# Reading a minibinder interface, mutation by mutation

The target is acetate--CoA ligase [ADP-forming] II subunit alpha.

Target sequence: MSIETILNYKNIAVVGISDNPERPSYDVAGFLEEHGYNIIPVNPSLAEWKGKKSYPDLKSIPVKVDVVDIFRRPEAVPPIVDEAIAIKAKAVWMQLGIVNEEAAAKAMATGIEVVMDKCMKIEYNRLKR

Starting binder: GEREYTLEEVPYLAEGEFGTDDPIEAEIALEAIRAVRRLQREARRRGRARRRLSERQVRALFERARRAVEARR

Predicted structure:
């Protein structure tokens, strides 16, 4: 499965999303929303993001999740991947600067596609011209 | 060879370097992001909009941000 295929999915759970416009997670999520993606905010410290309910974890999301987009330091990734497996997400995406090889291998063993160390906004602009 | 990053990419690295849940780490991330934005403005004024930073330079920038925040607390 390619990055292009992953970018065609529409339901994106953004884990670690921020309500501060200066943060990359806000910028990337806003960009994706403007380009037709359905953003599901996930952050236990945040009640809402741009008027959308924020969920405390992936298991609490009442709708289908295609891509789990992760804005967390690498050591926090494994429990997020465990939840992505449990909800049968199609892909896990670790944003630029975020790598966890062991968590990636675990997700891939269940058939989940994994991208690491890349920004969805940057890849979108490179590929979807 | 040591990896290089464009000034556009460097703010995005702050999310992986500093946690978003810890108020102190979030403050450090913002300090670093703002420092990179200052570099971007300076680079544009000097005709160097495509300037890159090495991985070592990025780590140094992040450490300066951490020290600055910790010194204020």
């Amino acid at each position: 499965m390619s990055i292009e295929t992953i970018l065609n999915y529409k339901n994106i759970a953004v884990v670690g999303i921020s309500d501060n416009p200066e943060r990359p997670s806000y910028d990337v999520a806003g960009f994706l929303e403007e380009h037709g993606y359905n953003i599901i905010p996930v952050n236990p410290s945040l009640a809402e993001w741009k008027g959308k309910k924020s969920y405390p974890d992936l298991k609490s999301i009442p709708v289908k999740v295609d891509v789990v987009d992760i804005f967390r330091r690498p050591e926090a990734v494994p429990p997020i991947v465990d939840e992505a497996i449990a909800i049968k997400a199609k892909a896990v995406w670790m944003q630029l600067g975020i790598v966890n090889e062991e968590a990636a291998a675990k997700a891939m063993a269940t058939g989940i596609e994994v991208v690491m160390d890349k920004c969805m906004k940057i890849e979108y602009n490179r590929l979807k011209r | 060879g040591e990896r290089e990053y464009t000034l556009e990419e460097v703010p995005y690295l702050a999310e992986g370097e500093f946690g978003t849940d810890d108020p102190i780490e979030a403050e450090i991330a913002l300090e670093a992001i703002r420092a990179v934005r200052r570099l971007q403005r300076e680079a544009r004024r000097r005709g160097r909009a495509r300037r890159r930073l090495s991985e070592r330079q990025v780590r140094a920038l992040f450490e300066r941000a951490r020290r600055a925040v910790e010194a204020r607390r």

All structures and binding outcomes here are computed predictions, not measurements.

## Around the target's R23 and R73

What does G19P do in the binder's loop between helices 1 and 2?

Prediction: The variant is predicted to bind worse. Glycine only grazes target R73, while proline packs against it, and the binder's F18 backbone gains a hydrogen bond to target R23. These gains don't explain the result. The starting design remains the parent, the best design so far, on which each round builds.

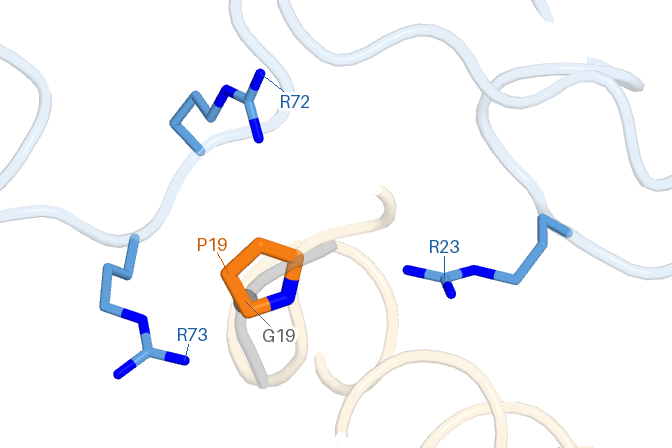
G19P beside target R23, R72 and R73, with the old side chain gray, the new one orange and target residues blue. In every panel, a dashed line is a polar contact in that particular model; the text goes by what most predictions agree on, which may be fewer bonds.

How does E15W fare in helix 1?

Prediction: Predicted affinity decreases. Binder E15 forms a salt bridge with target R23, hydrogen-bonds to the target's S25 backbone and packs against its P24 and F71. The bulky, uncharged tryptophan contacts target G97 instead, and the binder shifts, suggesting that the glutamate helps position it.

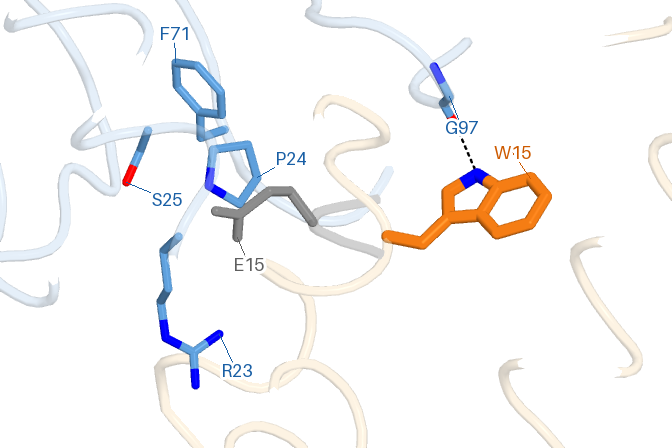
E15W with target R23, P24, S25, F71 and G97.

What about a larger hydrophobic side chain in helix 2, I33F?

Prediction: It ranks worse. Phenylalanine keeps isoleucine's contact with target P24 and also reaches target E22. However, binder E15 loses its hydrogen bond to the target's S25 backbone, which may outweigh the extra packing.

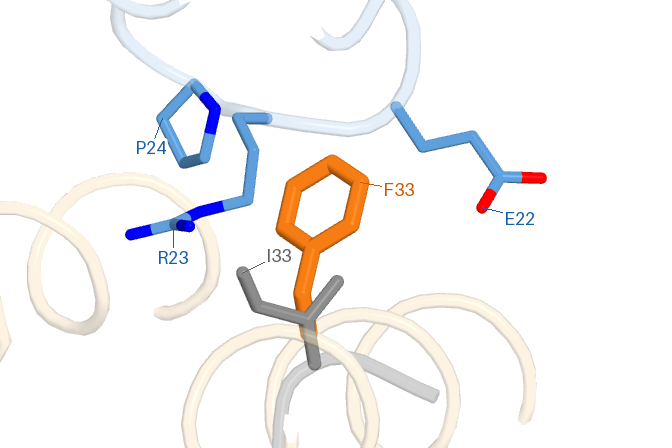
I33F with target E22, R23 and P24.

What happens when A29E adds an acid to helix 2?

Prediction: The predicted effect is negative. Alanine hardly reaches target R23, whereas glutamate forms a salt bridge with it. Binder E15 loses its own bridge to that arginine, so the acids may be competing.

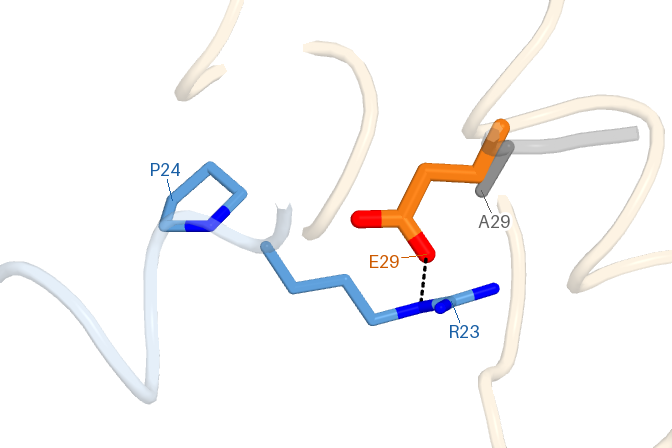
A29E with target R23 and P24.

## Helix 1 and its surroundings

How does the binder respond to P11Y?

Prediction: It is predicted to bind better, and P11Y joins the parent. Proline merely brushes target P24. Tyrosine lies against target P24 and D27 and hydrogen-bonds to the backbone of target E22 and R23, so a ring tipped with a hydroxyl seems to suit this partly polar surface. Binder Y12 also gains a hydrogen bond to target K121, though binder E25 loses its salt bridge with target R73.

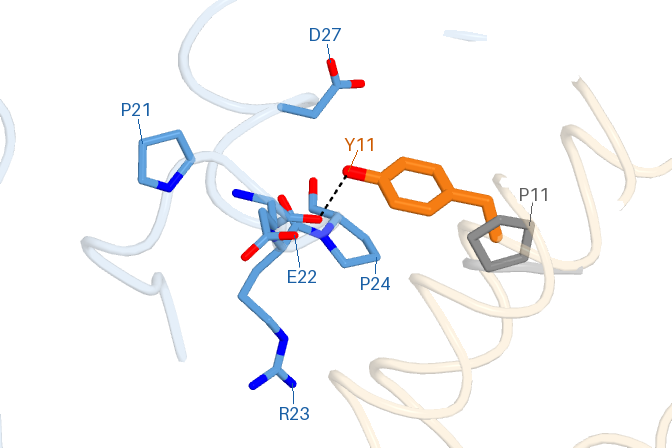
P11Y with target E22, R23, P24 and D27.

What do E15I and L30F do together?

Prediction: The pair ranks far worse, with no reliable placement on the target. Isoleucine cannot replace E15's polar bonds to target R23 and S25, and L30F alters a side chain that rested against target E22 and R23. Either mutation could contribute.

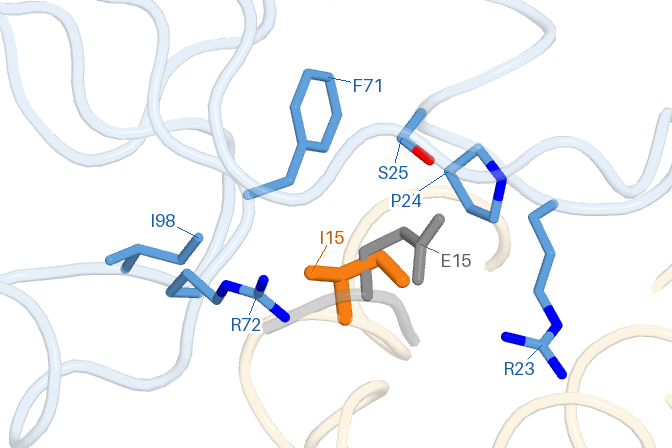
E15I with target R23, P24, S25 and F71.

What about R3V, in the loop before helix 1?

Prediction: Binding is less likely, by the model. Arginine forms a salt bridge with target D117, while the short, neutral valine makes no lasting contact. The missing charge pair is the likely cost.

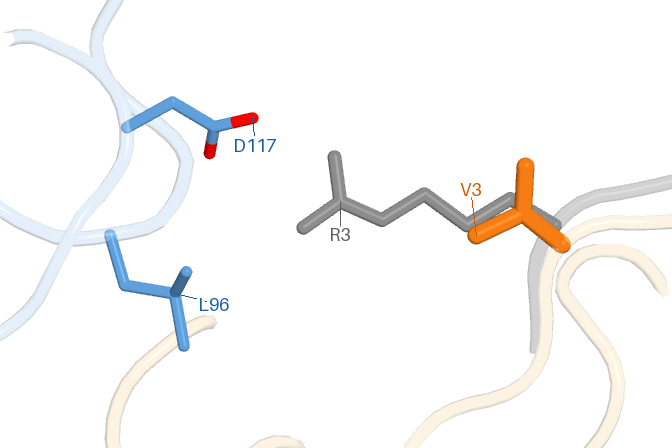
R3V with target L96 and D117.

How do F18E in the loop and R34Y in helix 2 combine?

Prediction: Predicted affinity decreases. Binder F18 only skims target R73, while E18 forms a salt bridge with target R23. R34Y trades a salt bridge with target E22 for a hydrogen bond and packing. Binder Y11 also loses its bond to the target's R23 backbone and its packing against target D27, so the new bridge may not repay the losses.

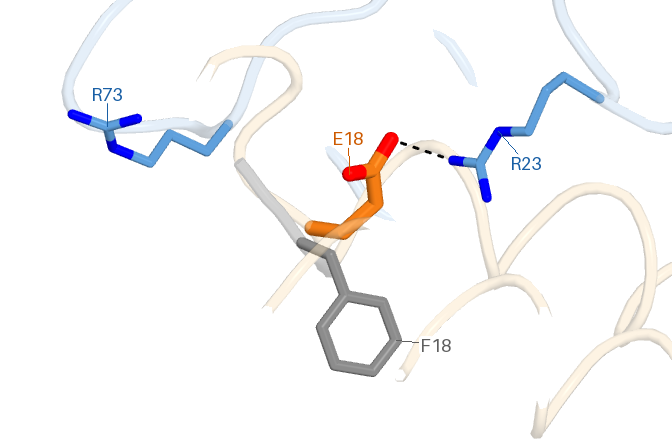
F18E with target R23 and R73.

What follows from E9Y, E15L and G19W together?

Prediction: The design is predicted to bind far worse, and no convincing complex emerges. In the parent, E9 rests against target L96, E15 pairs with target R23, and G19 sits near target R73. Losing E15's charge is a plausible cause, but the added aromatic bulk could matter too.

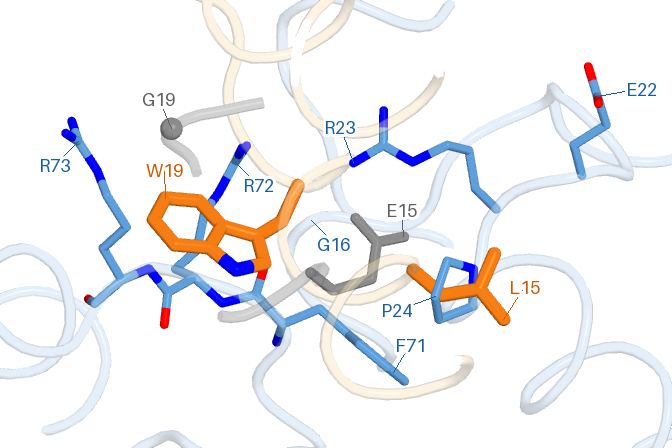
E15L and G19W laid onto the parent's pose, with target R23, P24, F71 and R73.

And Y11W with E15S?

Prediction: The predicted effect is strongly negative, leaving the binder's position uncertain. Tryptophan lacks tyrosine's hydroxyl, and serine is uncharged and probably too short to span target R23 and S25. This round cannot separate those effects.

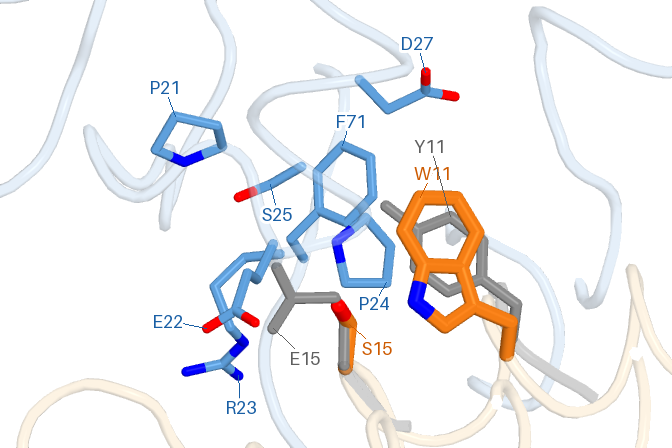
E15S and Y11W with target E22, R23, P24, S25 and D27.

What if helix 1 takes the branched residues of Y12I and E15V?

Prediction: The variant is far less likely to bind, by the model, which finds no dependable binding geometry. It gives up both Y12's ring, seated in a hydrophobic target patch, and E15's salt bridge. Isoleucine and valine can supply none of the original side chains' hydrogen bonds.

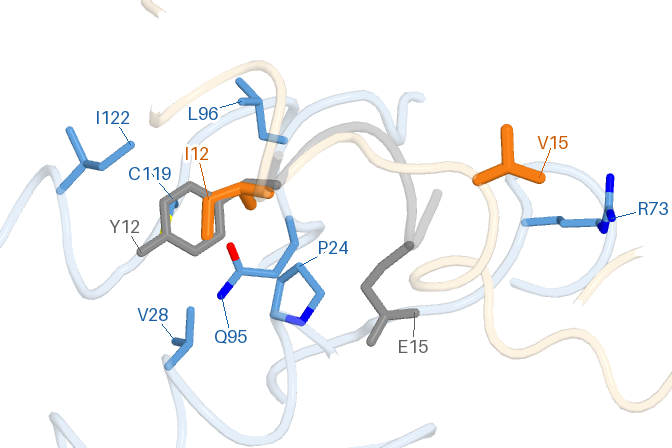
Y12I and E15V with target P24, V28, L96, C119 and I122.

What does removing just a hydroxyl, with Y12F, do?

Prediction: It ranks worse, so the parent still carries only P11Y. Phenylalanine keeps the packing against target P24, V28, L96, C119 and I122 but loses the hydrogen bonds to target D27 and K121. Binder Y11 picks up a bond to target D27, apparently without making up the difference.

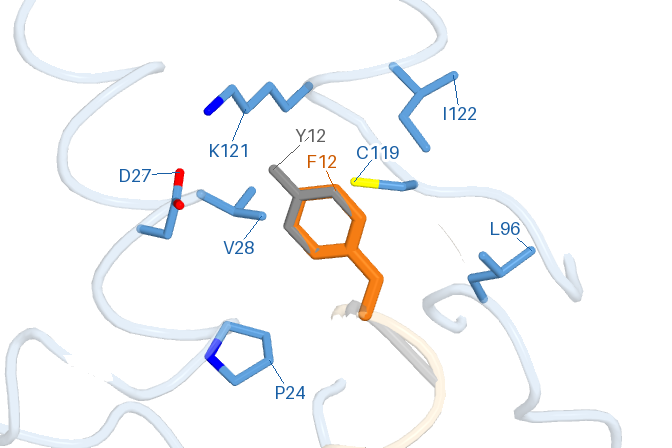
Y12F with target P24, D27, V28, K121 and I122.

## The connecting loop and its flanking helices

What comes of combining G16A, G19P and A26D?

Prediction: Predicted affinity increases, and all three mutations enter the parent. Each position previously made only glancing contact. Now binder A16 nestles against target G97 and I98, binder P19 leans on target R73, and binder D26 forms a salt bridge with target R23. Binder E15 keeps its own bridge, unlike with A29E, although some packing around target R23 and P24 is lost.

No single mutation can take the credit. G19P alone ranked worse in the starting design, so it may either depend on its new context or simply be carried along.

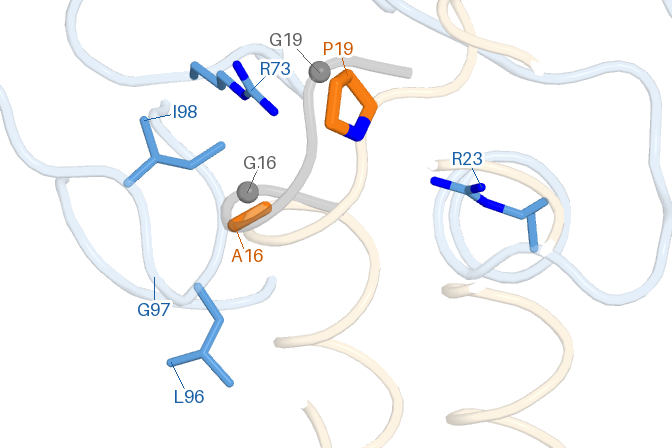
G16A and G19P with target R73, G97 and I98.

How does the conservative mutation L13M fare in helix 1?

Prediction: It is predicted to bind worse. Leucine and methionine both sit against target L96, so the contacts offer no explanation.

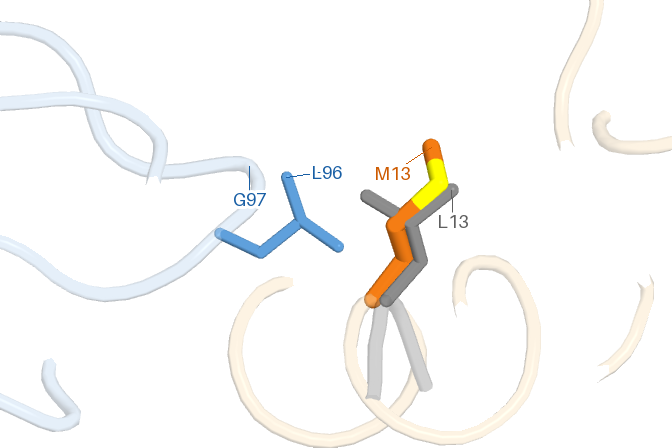
L13M with target L96 and G97.

What happens when E17G and D21L remove two acids?

Prediction: The predicted effect is negative. In the parent, these residues only graze target R73 and R72, respectively. Glycine makes no lasting contact, and leucine just brushes target S45. Weaker attraction to the arginines, or a more flexible end to helix 1, might be responsible.

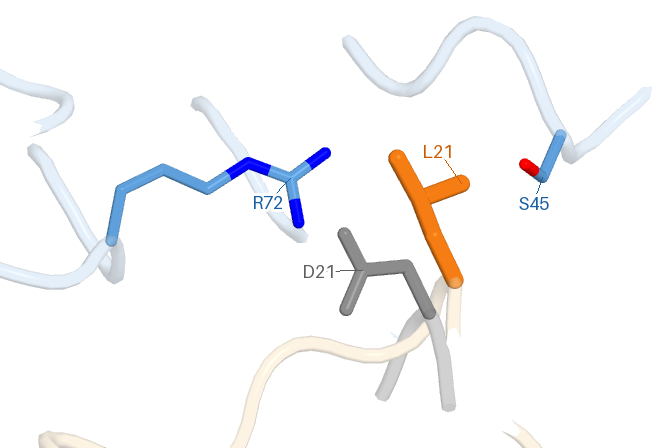
D21L with target S45 and R72.

## Helix 1 against the target's E22 to D27

What do the neighboring mutations A14T and E15N do?

Prediction: The pair ranks worse. Threonine, like alanine, scarcely meets the target. Asparagine still packs against target P24 and F71 and bonds to the target's S25 backbone, but its neutral amide cannot form the salt bridge with target R23.

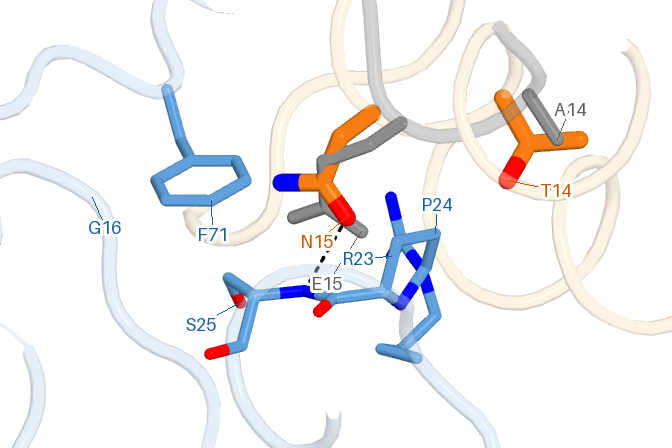
E15N and A14T with target R23, P24, S25 and F71.

And E15N by itself?

Prediction: Predicted affinity decreases here too. Asparagine hydrogen-bonds to target R23 and stays against target P24, but loses the salt bridge and the contacts with target S25 and F71. Together with the other replacements, this suggests that position 15 needs both glutamate's charge and its reach.

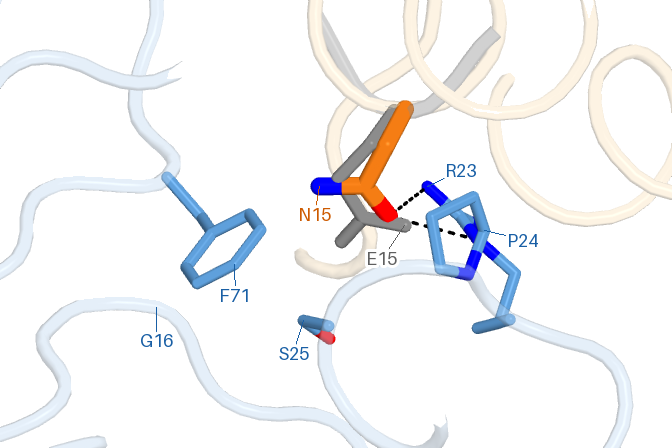
E15N with target R23, P24, S25 and F71.

What does Y11P, restoring the original proline, do in this parent?

Prediction: The design ranks far worse, so Y11 stays. Proline loses the hydrogen bonds to the target's E22 and R23 backbone and hardly reaches target P24. Binder Y12 also loses its bonds to target D27 and K121, suggesting that Y11 helps position its neighbor.

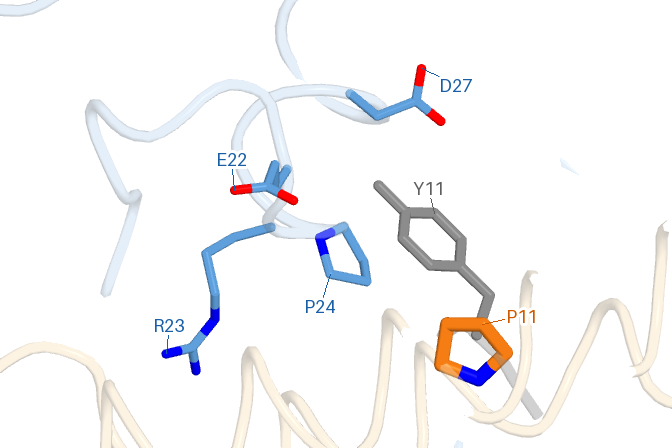
Y11P with target E22, R23, P24 and D27.

## Helix 2 and the loop beyond it

What do I24E and R50G do together?

Prediction: The design is more likely to bind, by the model, and both mutations are kept. Neither position makes steady target contact before or after. Binder T20 gains packing against target S18 and hydrogen bonds to target N43 and the target's G16 backbone. The effect may be indirect, but the contacts don't reveal how it arises or which mutation matters.

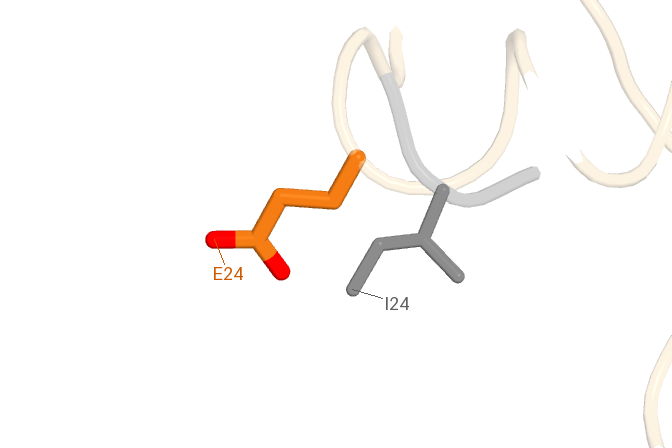
I24E, with no target residue close enough to be drawn.

## The whole interface

The best design carries P11Y, G16A, G19P, I24E, A26D and R50G. It is predicted to bind far better than the start, with a confidently modelled interface.

Final binder: GEREYTLEEVYYLAEAEFPTDDPEEDEIALEAIRAVRRLQREARRRGRAGRRLSERQVRALFERARRAVEARR

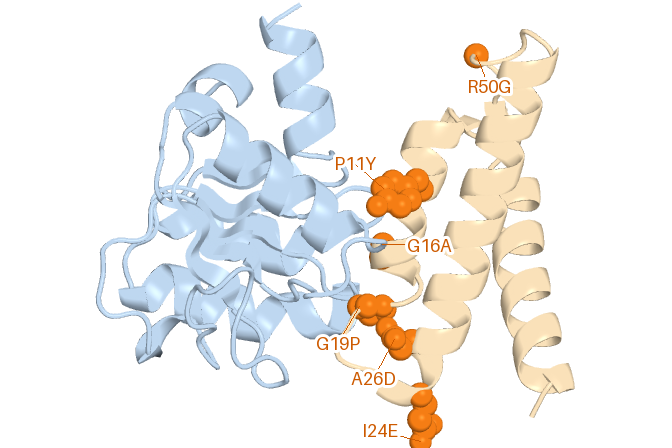
The final complex, with the target pale blue, the binder pale orange and side chains that differ from the start as orange spheres.

## What this target wants from a binder

The predictions favor an interface built on binder positions 11, 12 and 15. Tyrosine at 11 covers target P24 and bonds to the adjacent backbone. Tyrosine at 12 offers a ring to the hydrophobic patch and a hydroxyl to target D27 and K121. Glutamate at 15 engages target R23 and S25, and every variant replacing it ranks worse or far worse.

Around this core, the model favors complementary charges: binder R3 with target D117, binder D21 with target R72 and R73, and binder R34 with target E22. Only R3 among these is tested alone. Binder A16, P19 and D26 are favored as a set, adding compact packing and another salt bridge to target R23.

The predictions argue against removing the tyrosines' hydrogen bonds, replacing binder L13 with methionine, or adding acids or bulk that disturb E15, as A29E and I33F do. A new contact appears most useful when the core's polar bonds survive alongside it.